Edits to a minibinder against a bacterial archease domain-containing protein

The starting design is a 64-residue minibinder that lays two helices against a bacterial archease domain-containing protein. All structures and binding effects here are computed, not measured, and may be mistaken.

Target: MRKPYEIIDHTADIGLHVYGADAAELFSNAASALTDVITDHRGVVAAESLNLSVTGLDWPDLMVNWLRELLYLWSGKDLLVASVEIEQVSEQKIVAVASVEPFRSERHRIHNEIKAVTYHQIDVSESLTGWEAKIILDV

Starting design: MPARTDEERDRLIDAEHAEFQALAAALRAAFGPRNPELYRELADLYSEEFNGLFGRLRRERRAQ

Folding the sequences together gives this model.
Amino acid sequence: MRKPYEIIDHTADIGLHVYGADAAELFSNAASALTDVITDHRGVVAAESLNLSVTGLDWPDLMVNWLRELLYLWSGKDLLVASVEIEQVSEQKIVAVASVEPFRSERHRIHNEIKAVTYHQIDVSESLTGWEAKIILDV
Amino acid sequence: MPARTDEERDRLIDAEHAEFQALAAALRAAFGPRNPELYRELADLYSEEFNGLFGRLRRERRAQ
Repeated sequence: MRKPYEIIDHTADIGLHVYGADAAELFSNAASALTDVITDHRGVVAAESLNLSVTGLDWPDLMVNWLRELLYLWSGKDLLVASVEIEQVSEQKIVAVASVEPFRSERHRIHNEIKAVTYHQIDVSESLTGWEAKIILDV
Repeated sequence: MPARTDEERDRLIDAEHAEFQALAAALRAAFGPRNPELYRELADLYSEEFNGLFGRLRRERRAQ
């Protein structure tokens, strides 16, 4: 079984290569990968739920906007995302429920400070074997 | 002058996030179909600026 994602470390950047059997799984795995850059994703325990709705022009734009909204939960609200459940996804829109918990310094160790999710080399593609995405984070 | 309360800081963060979303939507409408490379370049720039603001306000909270 292929892993849902890989973290590719570059100088001053972190790259994500994300996989999914369909678009919903791809976007869910991208959310998990983003959390994993921030902290140990498996150490995040759901405490509350948030409804999310994000739009975009096309699949790459939607992915960037999706991850930017999730980064905002961390950067602006001190919320760590344990998981997401995708309710609707199309090329221009995603509707989801995020399961989150507040950051606690006694429980969570922070690995990286993410400055931005970038469009640099952004790729989201569907093939016969599934979905893939490549995302560059500025850290 | 007294420091912002946590409630005031959350309201500021919410307001700045709403402005970020409105700016993103406006740039997408103005440039997205016509000049997607310009749209993406501008979106990268302003996203980094807003995320930096969120991070600074969050660090102020933790420092208190």

Helix 1 runs from target Tyr72 and Lys77 past Glu69 to Leu57. Helix 2 returns past target Tyr119, Arg68 and Ser75, ending at acidic Asp78 and Glu113. Each mutant is built on the incumbent, the best design so far.

With P36K, predicted binding comes out about equal to the incumbent's. Binder Pro36, in helix 2, has no lasting contact, while lysine forms a salt bridge with target Asp58. The charge pair brings no evident benefit and is not kept.

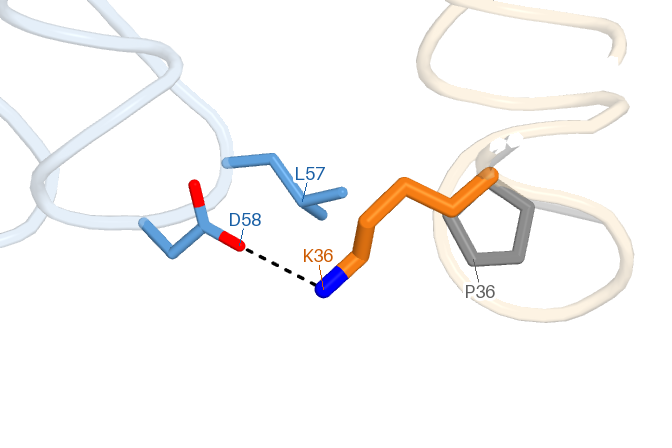
P36K near target Leu57 and Asp58, with the old side chain gray, the new one orange and target residues blue. In every panel, a dashed line is a polar contact in that particular model; the text follows the consensus of the predictions, so the two can differ.

With A43M in place, modelled binding is far stronger than for the incumbent. Binder Ala43, in helix 2, rests against target Tyr119, whereas methionine only grazes it and Arg68. Other contacts disappear, including the salt bridge from binder Arg28 to target Asp61, so the contacts do not explain the gain. A43M is carried forward.

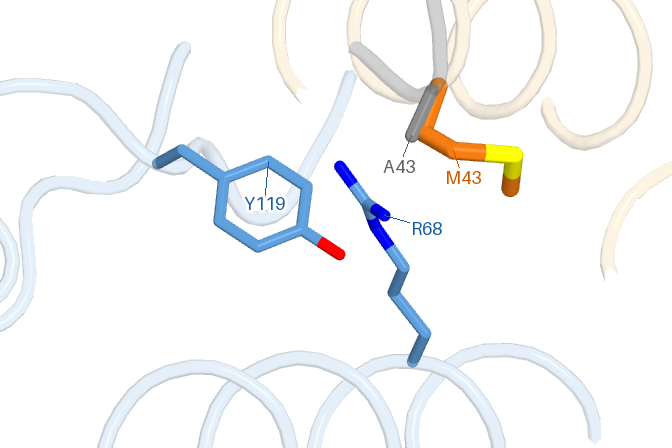
A43M beside target Arg68 and Tyr119.

Following R40G, M43G and R62E, predicted affinity falls sharply relative to the incumbent. The two binder arginines give up salt bridges to target Asp58 and Asp78 and packing against Tyr119 and Phe103, while the new Gly43 merely brushes target Arg68. Two glycines may also destabilize helix 2, but the effects cannot be separated.

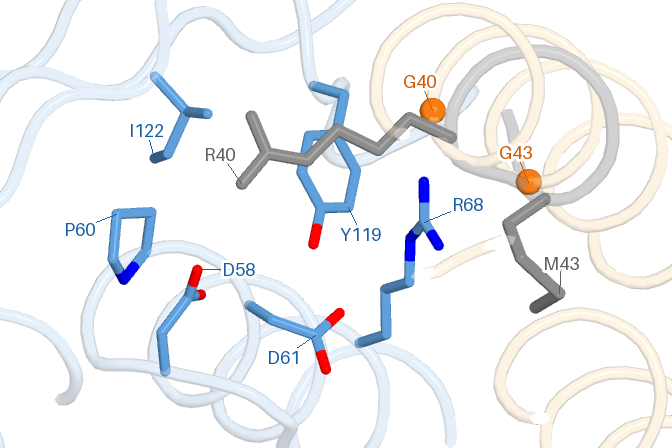
R40G and M43G near target Asp58, Arg68 and Tyr119.

Engineered into the incumbent, H17F, R28Y and R58W are predicted to loosen binding greatly. Aromatic rings replace the binder's hydrogen bond partner for target Glu69, an arginine lying against target Leu57, and another that bridges target Asp78 and Glu113. Losing polar partners for these acids may matter, but the mutant cannot be placed reliably, leaving its contacts unknown.

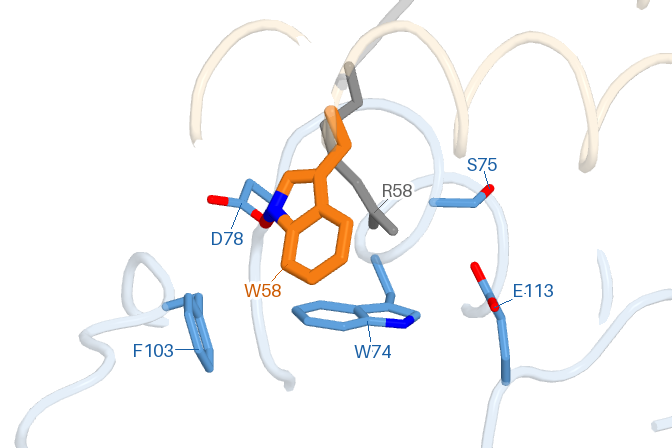
R58W near target Trp74, Asp78 and Glu113.

With R40A, D44E and F54Y, computed binding comes out far weaker than the incumbent's. Alanine loses the salt bridge to target Asp58, and glutamate, one carbon longer than aspartate, loses the one to target Arg68 despite retaining the charge. Tyrosine keeps the phenylalanine's packing partners, making the broken bridges the more visible suspects.

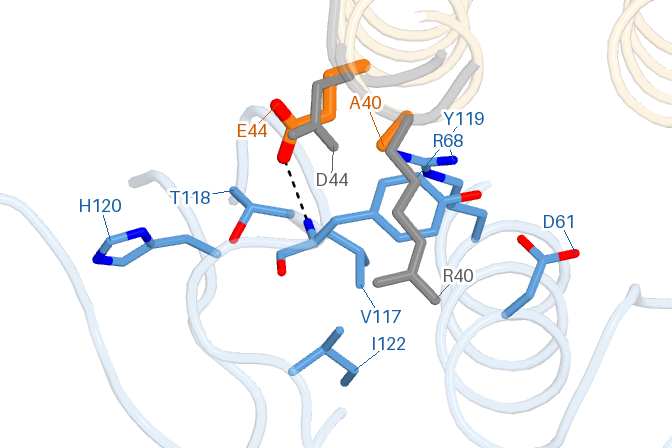
D44E and R40A near target Arg68, Thr118 and Tyr119.

With H17I, D44F and R61Y in place, predicted binding is much weaker than for the incumbent. Binder Phe44 lies against target Ala116 and Thr118, but lacks the aspartate's salt bridge to Arg68 and hydrogen bond to the Tyr119 backbone. Binder Ile17 loses the bond to target Glu69, and binder Tyr61 finds no steady partner. Nonpolar surface seems a poor substitute for these polar links.

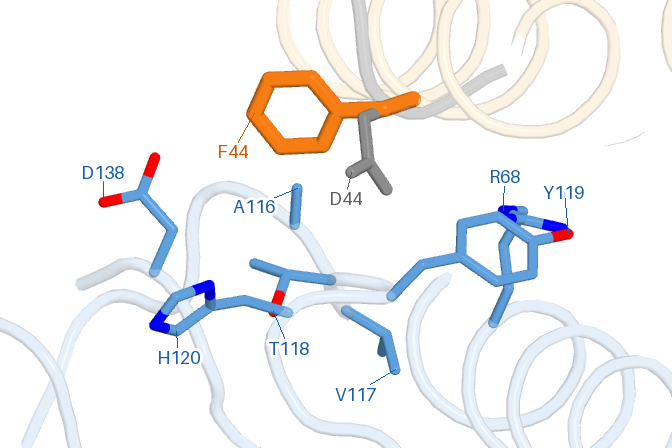
D44F among target Arg68, Ala116, Thr118 and Tyr119.

Following F54K, expected affinity drops far below the incumbent's. Binder Phe54, in helix 2, covers target Tyr72, Ser75 and Gly76, while lysine reaches only Tyr72. This single edit suggests that the patch, left open by glycine's lack of a side chain, suits a broad ring better than a flexible, charged chain.

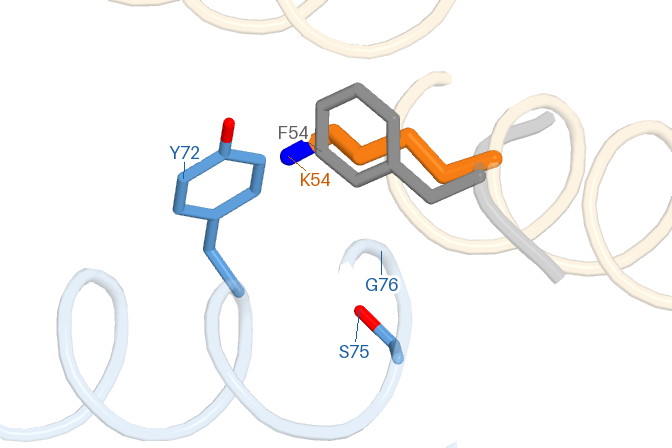
F54K against target Tyr72, Ser75 and Gly76.

Introduced into the incumbent, A24R, E48L and R59D tighten predicted binding. Binder Leu48 keeps the glutamate's packing against target Lys115 and Ala116 while removing a negative charge near target Asp138. In helix 1, Arg24 newly reaches target Asn65 and Arg28 gains a hydrogen bond to target Thr55. Binder position 59 has no steady contact either way. Relieved repulsion and added packing are both plausible causes, and all three edits are carried forward.

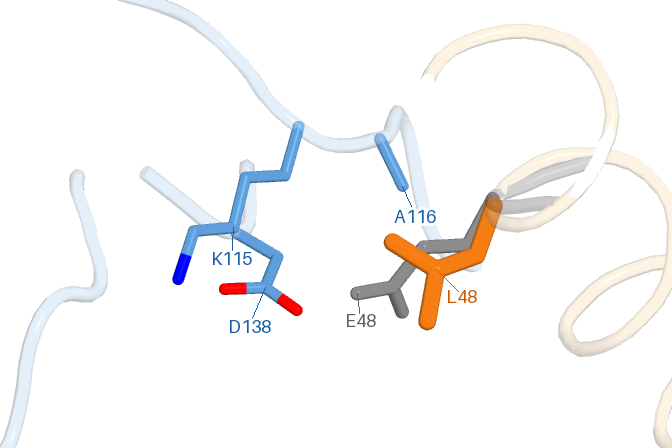
E48L near target Lys115, Ala116 and Asp138.

With R28F, modelled binding comes out weaker than the incumbent's. The ring still meets target Leu57 but cannot reproduce the arginine's hydrogen bond to target Thr55, suggesting that this helix 1 position benefits from a polar tip as well as bulk.

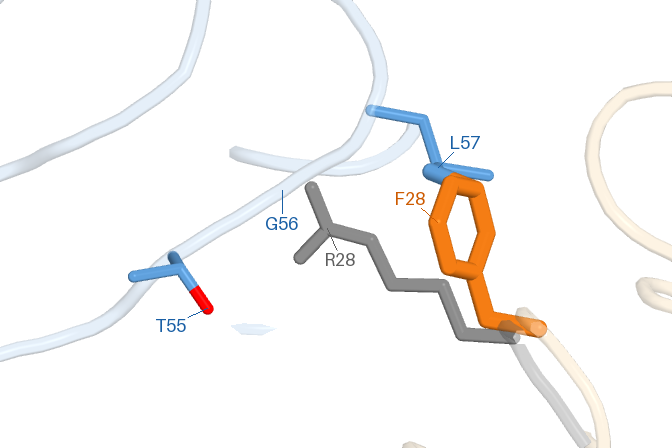
R28F beside target Thr55, Gly56 and Leu57.

With M43L, S47D and N51V in place, computed binding is far weaker than for the incumbent. Leucine contacts target Tyr119 and aspartate pairs with target Arg68. Valine still touches target Leu71, but loses the asparagine's hydrogen bonds to target Ser75 and the backbone of Ile114 and Lys115. That network is a likely loss of strength, though this mutant does not isolate it.

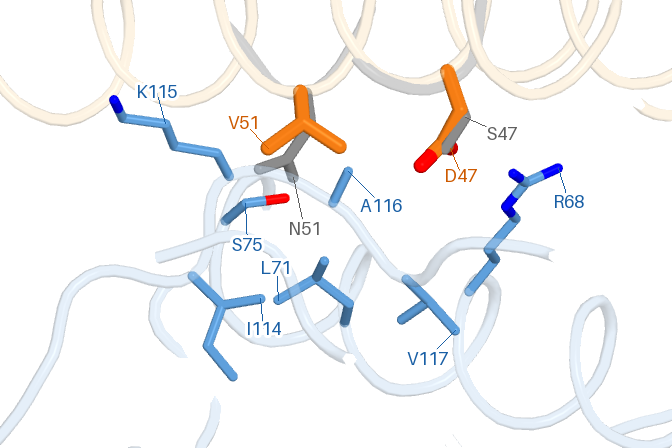
N51V and S47D near target Arg68, Ser75, Ile114 and Lys115.

Following E7A, predicted affinity stays about level with the incumbent's. Neither side chain at this helix 1 position holds a contact with the target, which fits the outcome. The edit is not kept.

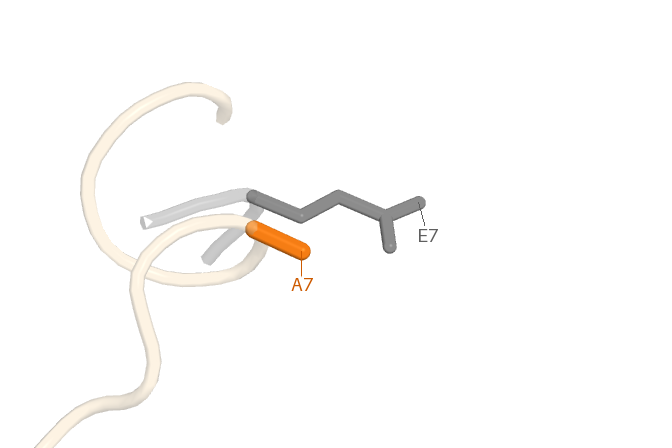
E7A, with no target residue near enough to draw.

Built into the incumbent, I13E, R28Y and R58H loosen modelled binding considerably. Glutamate puts a charge where isoleucine lay against target Tyr72 and Gly76, and tyrosine loses the bond to target Thr55. Histidine hydrogen bonds to target Asp78 but lacks the arginine's salt bridge to target Glu113. Any of these could contribute.

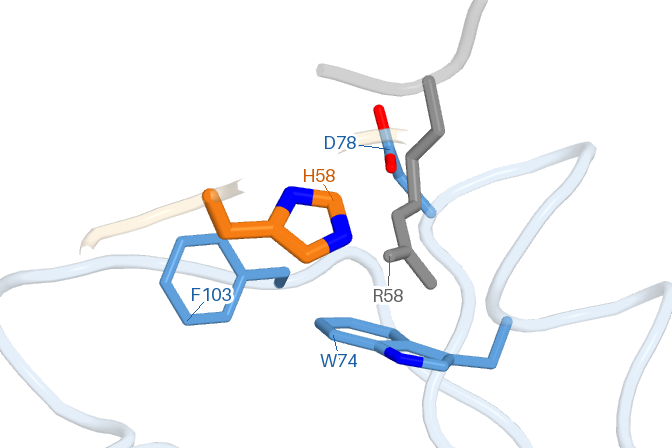
R58H near target Trp74, Asp78 and Phe103, with the old binder overlaid on the new pose.

With M43P, predicted binding comes out far weaker than the incumbent's. The methionine only skims target Arg68 and Tyr119, yet proline leaves the binder without a dependable placement. Proline lacks the backbone hydrogen that helical bonding uses, so it probably distorts helix 2.

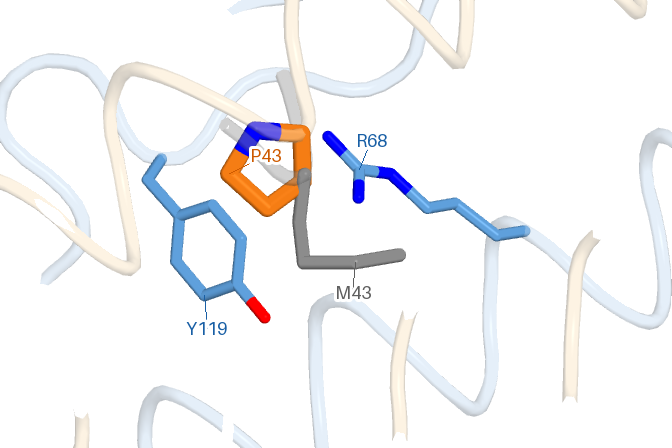
M43P beside target Arg68 and Tyr119.

With S47D in place, binding is expected to be weaker than for the incumbent. Binder Ser47 hydrogen bonds to target Arg68; aspartate makes a salt bridge there and adds a bond to the target's Val117 backbone. However, binder Asn51 loses its bond to target Ile114. That loss, or the cost of burying a charge, may outweigh the additions.

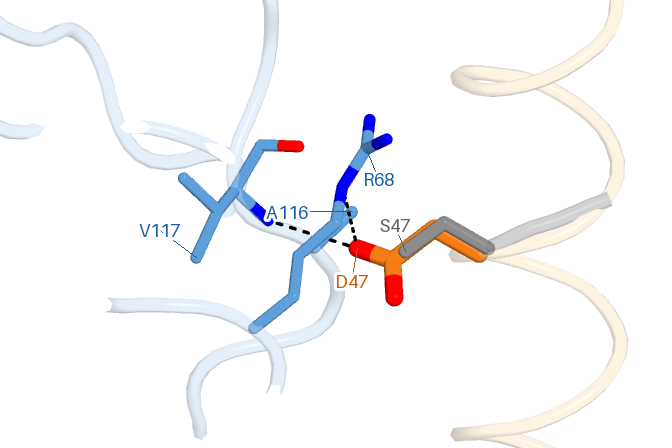
S47D near target Arg68, Ala116 and Val117.

Following S47G, computed affinity is roughly maintained relative to the incumbent. The serine's hydrogen bond to target Arg68 disappears, but the backbone of binder Met43 picks one up with that arginine, perhaps compensating. The hydroxyl appears dispensable, though the incumbent keeps serine.

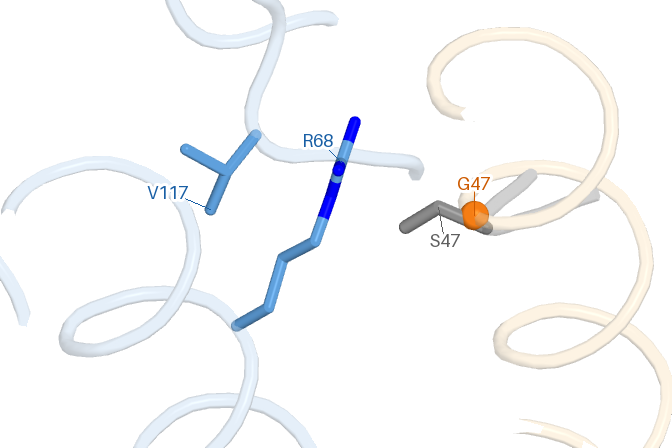
S47G near target Arg68 and Val117.

Engineered into the incumbent, R62L largely preserves predicted binding. Leucine gives up the salt bridge to target Asp78 and the packing against target Phe103. These contacts at the end of helix 2 apparently add little, possibly because water competes for them. The edit is not kept.

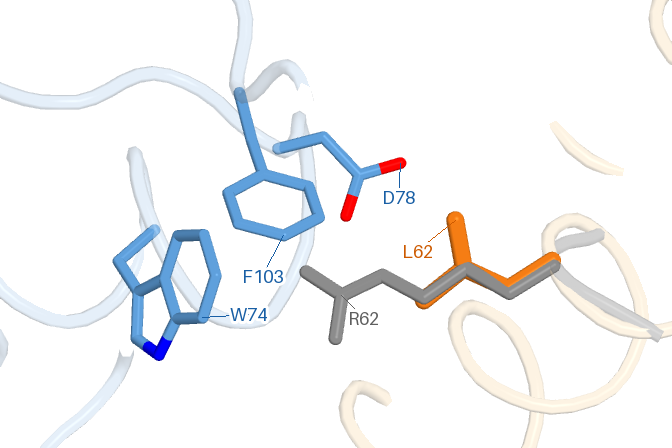
R62L near target Trp74, Asp78 and Phe103.

With I13E, H17M and S47D, modelled binding comes out far weaker than the incumbent's. The edits replace two helix 1 residues lying against target Tyr72, one also bonded to target Glu69, and repeat an aspartate that is unfavorable alone. No trustworthy arrangement of the complex emerges, so new contacts cannot explain the result.

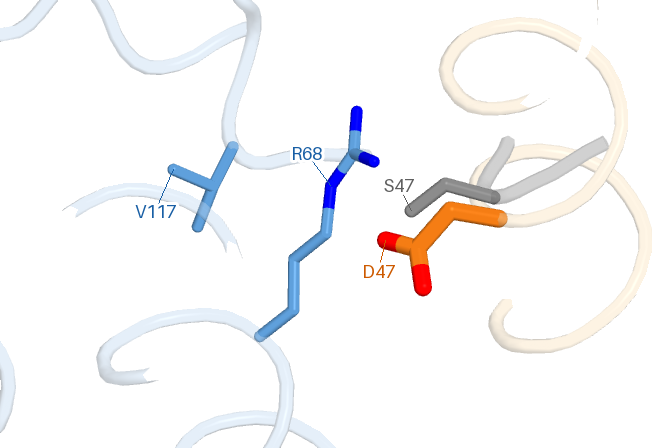
S47D beside target Arg68 and Val117.

The best design overall carries A24R, A43M, E48L and R59D. Its interface is modelled with confidence, and its predicted binding is far stronger than the starting design's.

Final design: MPARTDEERDRLIDAEHAEFQALRAALRAAFGPRNPELYRELMDLYSLEFNGLFGRLRDERRAQ

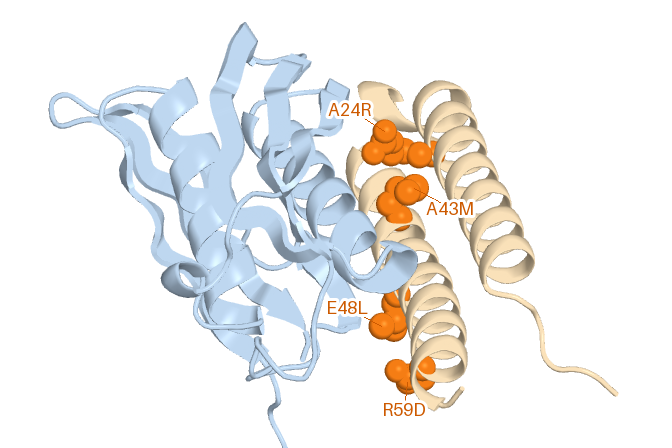
The final complex, with the target pale blue, the binder pale orange and side chains changed from the start as orange spheres.

For this target, the predictions most directly favor binder methionine at 43, phenylalanine at 54 over target Tyr72 and Gly76, and arginine at 28 beside target Thr55. Binder Leu48 near acidic target Asp138 is favored as part of a set with binder Arg24 and Asp59. Combined edits also suggest keeping the binder's nonpolar Ile13, its hydrogen bonding His17 and Asn51, and its charged Arg40, Asp44 and Arg58, which pair with target Asp58, Arg68 and Glu113 respectively. Binder positions 7, 36 and 62 tolerate the single edits tried, and 47 accepts serine or glycine. The predictions disfavor proline at 43, lysine at 54, phenylalanine at 28 and aspartate at 47, even though that aspartate adds a salt bridge.